# Reading mutations in a nanobody against Blc

The target was the bacterial outer membrane lipoprotein Blc: MSPAYPVLVALVWLTACASPMPQPLPTVGAVDLQRYAGTWYEIARLPNRFQSMCASDVRAHYAPEDGAIAVVNSCRTGDGKLERAEGVAHVVAGSAGSKLRVSFFRPFYGDYWILALDPDYRWVLVGEPAGRYAWVLARAPELDDATLARLLARADALGFARQAFVRTPHTGH

The starting binder was this nanobody: QLQLVESGGGLVQAGGSMRLSCAASRNIEFYAMGWHRQAPGKQRELVAKIFEDRTAYADSVKGRFTISRDNTKNTVYLQMNSLKVEDTAVYYCAANTSFSDEYYWGQGTQVTVSS

Computed backbone of the complex, before any changes:
């Protein structure tokens, strides 16, 4: 009398995910959010749908308040109108200020990870962990070509599509 | 400016179904789109919201209502199933972006659920 053989059910793990970025996506060690506060000009970005109305002069303003960060986005549309929107960001616990979650449409939050930051807080590379969005920001509406090239090379090394980055025009007005 | 026009409202029996449509005057792909409602004597409340492939619902409608959109038709839909008398309200389509704090509202469409 033979013992019953167990039925071997092969669990086929079908990962139907989009090709995610390599894990983990490293961030800077710590960020002083008081020094990070203020206005940042977008220098370059990976194209995204939620900025398609913006023709130029993309900037963000960050102000720490009451355990959160007030965020103001602004840009100039193709017809020359200056538009702005208010949002909120929160620090991810344990990230030492290097990871934020940002919302403009409750209840939806997006990841905001500081991937490289100038020691003097003059420029920053920001991205999100799935590799869909990334930005180069600076304290002035311009950034020298050598610094921008290094940041884009860093983005490439992290798995962002470097060749897809577009420059953000600034009109000075 | 973005204009929104709701349609599909009317009278329906409790337990029934109804689909609302919101036609936009231009491409809505880049907006956060939503449905709000206002019952007599009450404040306007969010019912459902869609941004890209993400959706969110008020607790009172989860499992019964589905928001969707067709970007090729610049139209947002609200499928309402298992309707209750408490769902009686004027339903408004709304839109905004992360670079403009200007909300766009439709004129509203009346939904009346009879027992």

The site of interest on Blc combined strand residues N73 to C75 and E83 to E86 with loop residues R49 to Q51, M53, C54, F104 to Y109, R132 and Y133. Numbering is sequential along each chain and follows no antibody scheme. All complexes were modeled and all binding outcomes predicted from them, with nothing measured.

The starting nanobody could not be placed on Blc with confidence, so its contacts were unknown. Each variant was built from the best design so far and compared with it.

## 1. F to S at position 99

Put simply, F to S at position 99 made this binder stick to the target less tightly in the prediction. This CDR3 mutation traded an aromatic ring for a small polar side chain. Lost nonpolar surface may have mattered, but neither design had a reliable pose to show it. F99 stayed.

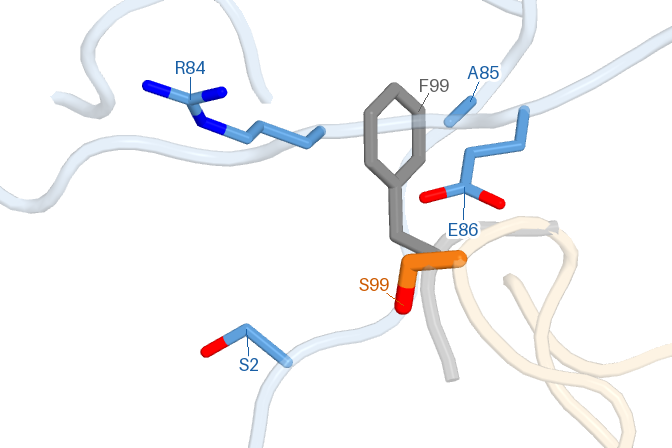
F to S at position 99 is shown with the old binder laid onto the new pose, the old side chain gray, the new one orange and target S2, R84, A85 and E86 blue. Each close-up shows one of several predicted models, with close polar atoms joined by dashes; the text counts only contacts that most of the models share.

## 2. F to I at position 99

According to the prediction, F to I at position 99 made the binder worse at holding the target. Isoleucine is also nonpolar, but branches next to the backbone. The pose remained uncertain, though the result hinted that hydrophobicity alone was not enough. The mutation was dropped.

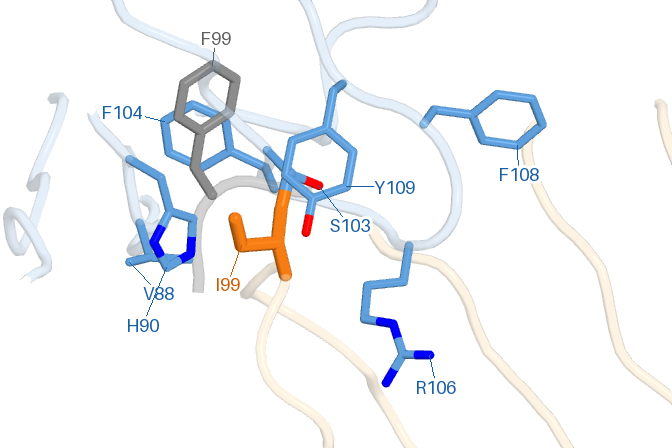
F to I at position 99 appears with target V88, H90, F104 and F108, the old binder laid onto the new pose.

## 3. E to Y at position 29

Once the binder acquired E to Y at position 29, the complex was predicted to be less stable. CDR1 gave up a negative charge for an aromatic ring, and no dependable contacts explained the cost. E29 was retained.

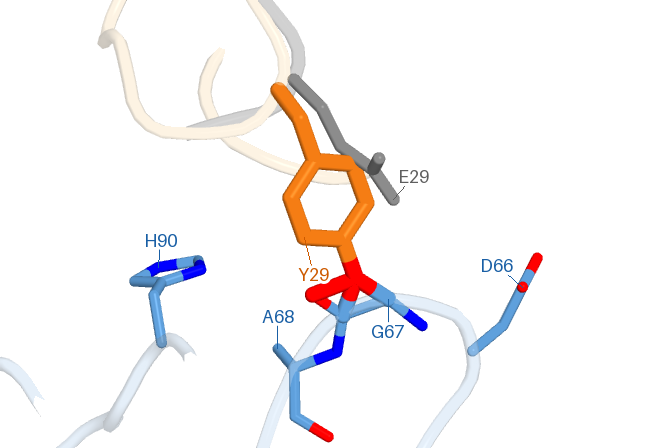
E to Y at position 29 appears with target D66, G67, A68 and H90, the old binder overlaid on the new pose.

## 4. N to Y at position 96 and F to P at position 99

Together, N to Y at position 96 and F to P at position 99 loosened the binder's predicted grip. Tyrosine added bulk to CDR3, while proline restricted its backbone. With the placement unresolved, neither could be singled out, and both were discarded.

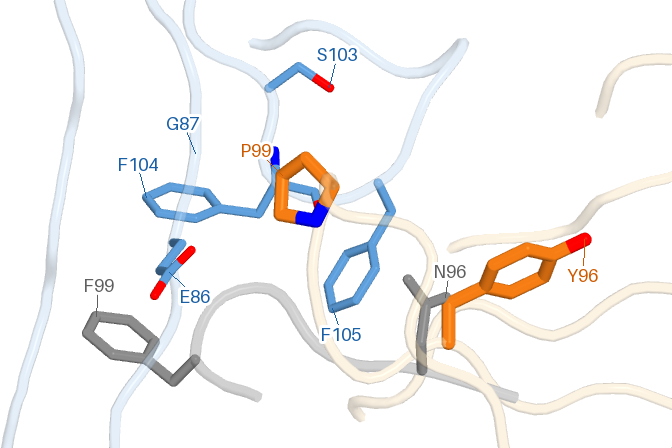
N to Y at position 96 and F to P at position 99 appear with target E86, F104 and F105, the old binder laid onto the new pose.

## 5. S to D at position 100

By the prediction, S to D at position 100 left the binder less able to hold the target. A neutral hydroxyl in CDR3 became a negative carboxylate, but the model was too uncertain to say what it faced. S100 stayed.

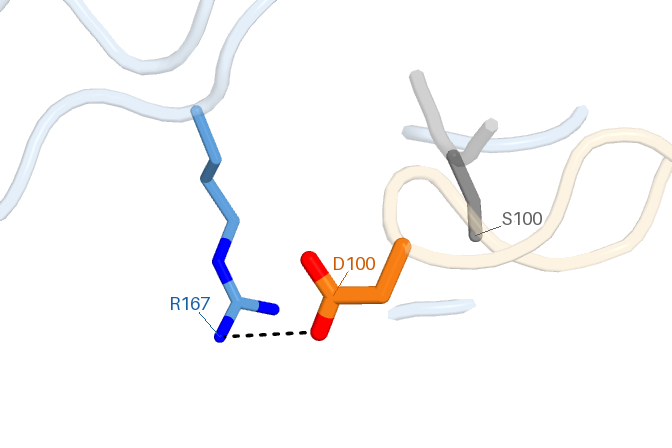
S to D at position 100 appears with target R167, the old binder overlaid on the new pose.

## 6. R to V at position 54

With R to V at position 54, the complex was expected to be less stable. Valine lacks arginine's reach, charge and side-chain hydrogen bonding. Any of these could have mattered in CDR2, and no trustworthy pose distinguished them. R54 was kept.

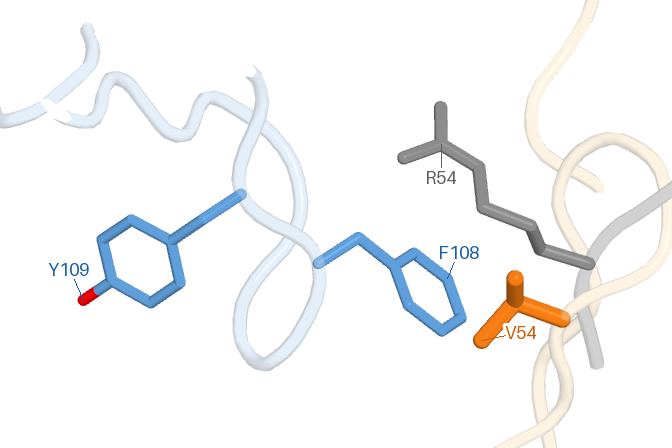
R to V at position 54 is shown with target F108 and Y109.

## 7. N to S at position 96

In short, N to S at position 96 was predicted to make the binder stick less tightly. The CDR3 side chain stayed polar but became shorter and lost its amide. Its contacts could not be established, and the variant was set aside.

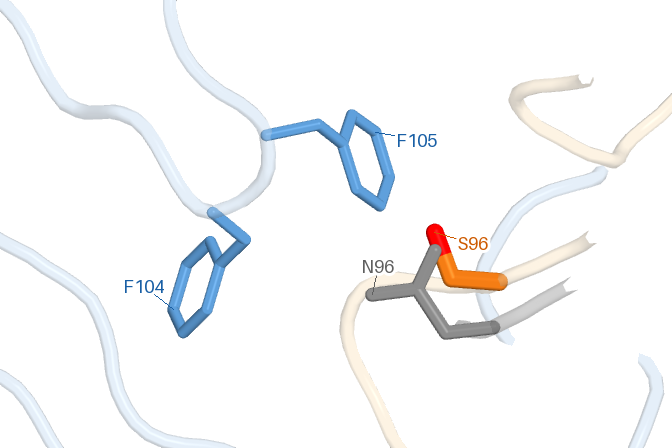
N to S at position 96 is shown with target F104 and F105.

## 8. N to F at position 96

According to the model, N to F at position 96 made the binder worse at holding Blc. A smaller polar residue and a larger nonpolar one had now both fallen short, suggesting that asparagine's size and polarity suited this spot, although no reliable pose showed why. N96 remained.

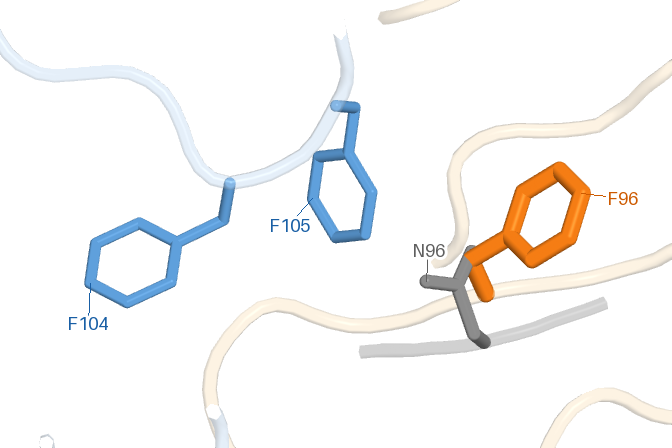
N to F at position 96 is shown with target F104 and F105.

## 9. F to V at position 99

When the binder took on F to V at position 99, the computed complex became less stable. Valine branches near the backbone as isoleucine does, so this position may have needed a longer reach. The uncertain pose left that untested, and valine was rejected.

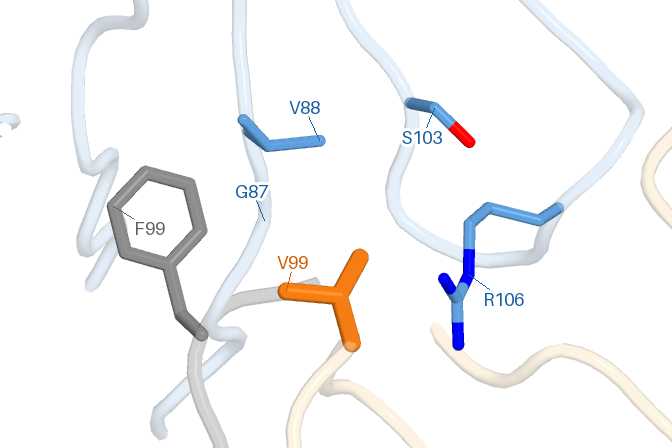
F to V at position 99 appears with target G87, V88, S103 and R106, the old binder laid onto the new pose.

## 10. F to Y at position 30 and S to R at position 100

Put simply, F to Y at position 30 with S to R at position 100 weakened predicted binding. CDR1 gained a hydroxyl and CDR3 a long, positive side chain. There were no credible contacts to apportion the loss, and neither mutation was kept.

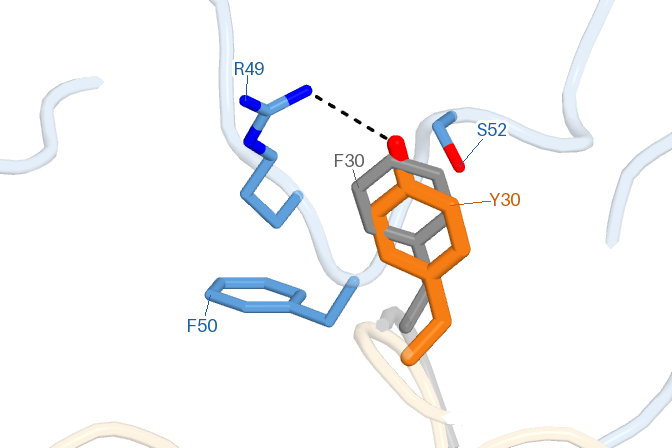
F to Y at position 30 is shown with target R49, F50 and S52.

## 11. R to E at position 54 and F to M at position 99

The prediction was that R to E at position 54 and F to M at position 99 made the binder worse at holding the target. One reversed a CDR2 charge, and the other replaced a CDR3 ring with a flexible chain. The pose was again doubtful and their effects inseparable. The starting nanobody remained the best design so far.

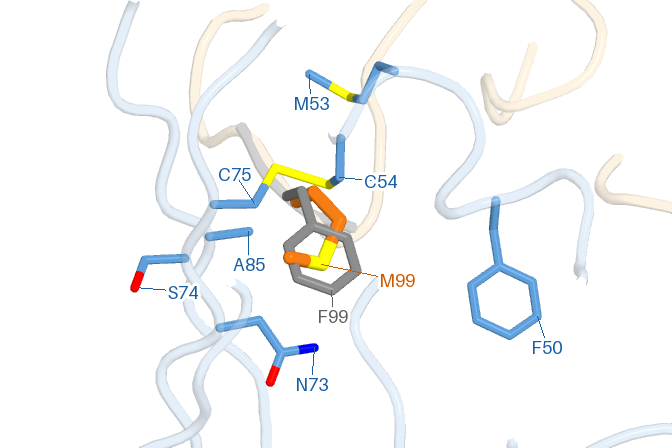
F to M at position 99 is shown with target M53, C54, N73, S74 and C75.

## 12. A to R at position 32

Given A to R at position 32, the complex was predicted to be less stable. Replacing a methyl group with a long, charged side chain might have crowded CDR1, though no dependable structure supported this. Arginine was not carried forward.

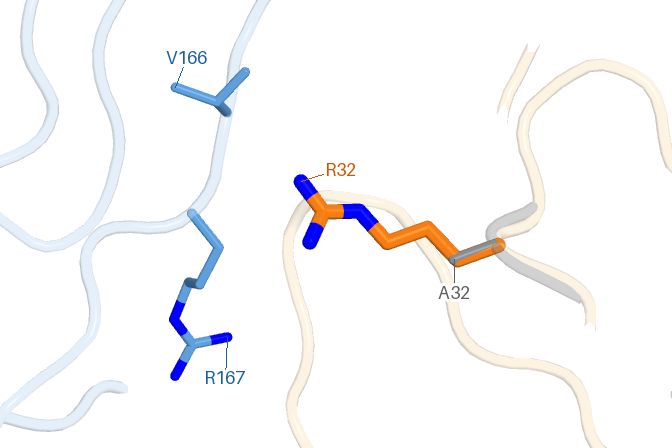
A to R at position 32 appears with target V166 and R167, the old binder overlaid on the new pose.

## 13. A to G at position 32 and F to L at position 51

Together, A to G at position 32 and F to L at position 51 made the binder stick more tightly in the prediction. The nanobody could now be placed with confidence. Its L51, in CDR2, rested against target F108, while its G32, in CDR1, only grazed target F105.

Both mutations removed bulk, which may have let the binder settle against the target's aromatic loop while leucine preserved a nonpolar surface. Neither was tested alone, so the credit belonged to the pair. This variant became the best design so far.

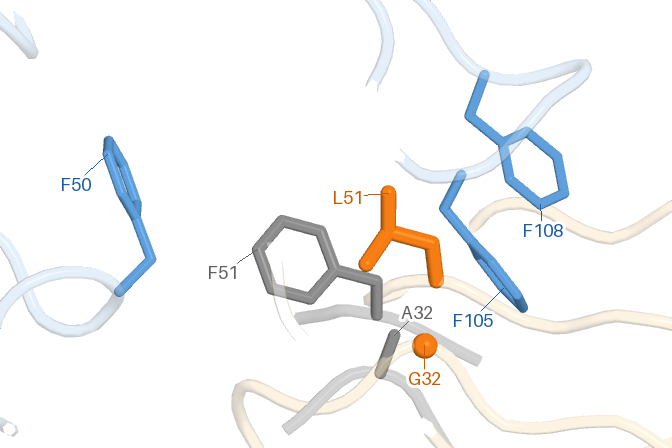
A to G at position 32 and F to L at position 51 are shown with target F50, F105 and F108.

## 14. T to D at position 55

According to the prediction, T to D at position 55 made the binder about as good at holding the target as before. Both side chains at this CDR2 position merely brushed target F108, so the added charge probably had little to act on. Elsewhere, binder S98 gained a backbone hydrogen bond to target N73, without evident benefit. T55 stayed.

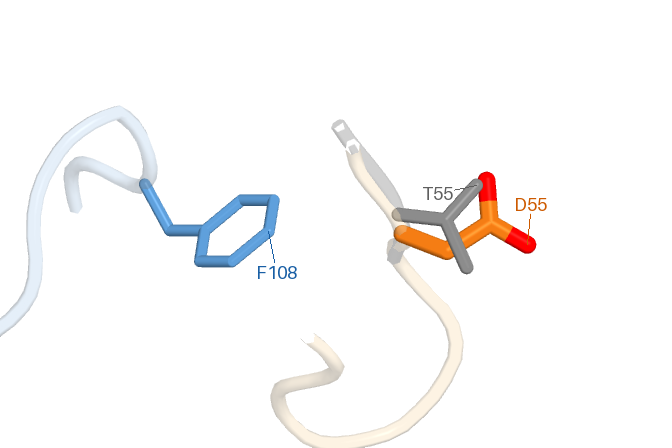
T to D at position 55 is shown with target F108.

## 15. S to L at position 98

Once the binder acquired S to L at position 98, the complex was predicted to be far more stable. Serine in this CDR3 position had lain against target F104 alone, whereas leucine reached target F50, F104 and F105. Binder Y103 also came to rest on target F105.

In exchange, binder F99 lost its contact with target V58 and its backbone hydrogen bond with target R84. Burying a nonpolar side chain among the aromatic rings plausibly outweighed those losses. The variant became the best design so far.

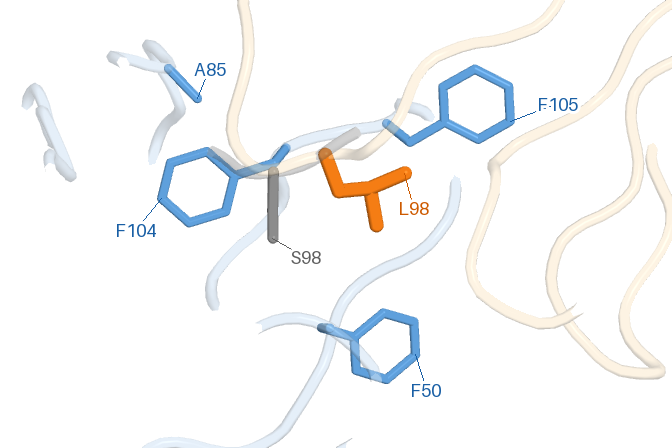
S to L at position 98 is shown with target F50, A85, F104 and F105.

## 16. L to Y at position 98

Put simply, L to Y at position 98 was predicted to make the binder stick far less tightly. Tyrosine still met target F50 and F104, but both it and binder Y103 were now out of contact with target F105. The backbone hydrogen bond between binder F99 and target R84 returned, yet did not compensate.

Across serine, leucine and tyrosine, engaging target F105 seemed to matter more than that bond. A rigid ring with a polar tip may have fitted the cluster poorly. L98 was kept.

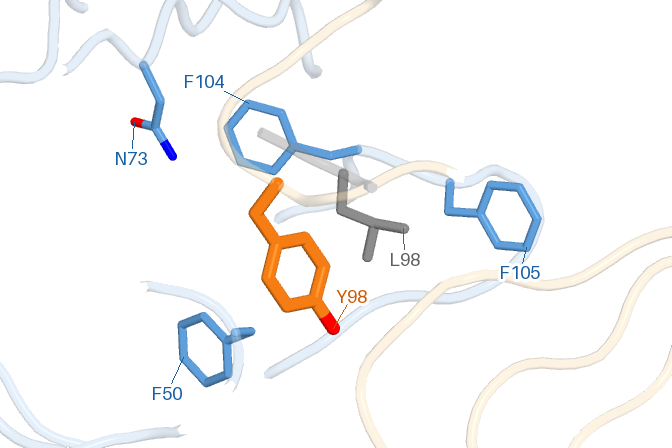
L to Y at position 98 is shown with target F50, N73, F104 and F105.

## 17. F to M at position 99

According to the prediction, F to M at position 99 made the binder better at holding the target. Phenylalanine had contacted target Q51, M53, C54, N73, S74 and C75, and methionine kept all but Q51. No new partner explained the gain, but a long, unbranched chain may have followed this surface more comfortably than a ring, with a reach that serine, valine and isoleucine lacked.

The same mutation had been part of the losing pair in variant 11, where the charge reversal or the different background could have masked it. This variant became the best design so far.

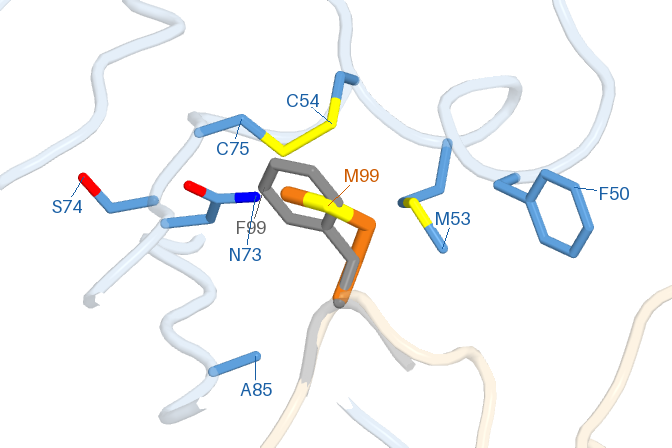
F to M at position 99 is shown with target F50, M53, C54, N73, S74, C75 and A85.

## 18. F to Y at position 30

With F to Y at position 30, the complex was expected to be about as stable as before. Binder F30 had leaned on target R49 and F50, while tyrosine kept only R49. Binder M99 also lost touch with target C54. These shifts were apparently tolerated but brought no advantage, so F30 remained.

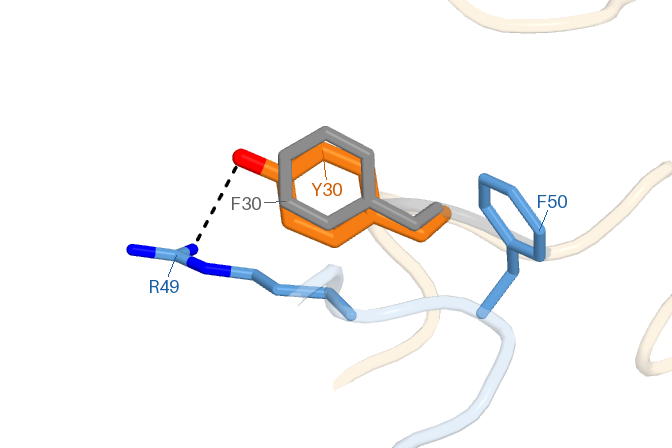
F to Y at position 30 is shown with target R49 and F50.

## What Blc wants from a binder

The best design overall carried G32, L51, L98 and M99. It had a confidently modeled interface and was predicted to bind far better than the start.

Its sequence was: QLQLVESGGGLVQAGGSMRLSCAASRNIEFYGMGWHRQAPGKQRELVAKILEDRTAYADSVKGRFTISRDNTKNTVYLQMNSLKVEDTAVYYCAANTLMSDEYYWGQGTQVTVSS

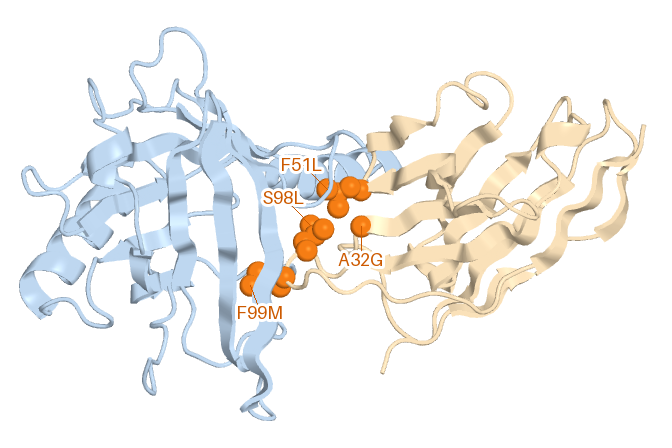
The whole final complex is shown with the target pale blue, the binder pale orange and the side chains that differ from the start as orange spheres.

The predictions favored nonpolar side chains of moderate size against Blc's aromatic loops. The clearest preference was for leucine at binder position 98, which lay on target F50 and F105 in the final model. Position 99 did best with flexible methionine, spanning target M53, C54 and N73 to C75. Leucine at position 51, against target F105 and F108, was favored jointly with glycine at position 32.

Unchanged residues completed the modeled interface. Binder K49, R54 and A56 gathered around target F108, with K49 and R54 hydrogen bonding to the backbones of target R106 and Y109, respectively. Binder N96 and Y103 met target F105, binder T97 met target M53, and binder F30 covered target R49 and F50. Along the polar strand, binder S100 hydrogen bonded to target E83, while binder D101 formed a salt bridge and a backbone hydrogen bond with target R84, despite the like charge of target E86 nearby.

The predictions argued against serine or tyrosine at binder position 98. On the less certain evidence of the poorly placed variants, they also disfavored short or beta-branched residues at position 99, arginine at 32, valine at 54, aspartate at 100, tyrosine at 29, and serine or phenylalanine at 96. Overall, they favored a binder that fitted leucine and methionine against the target's nonpolar patches and preserved the polar contacts around them.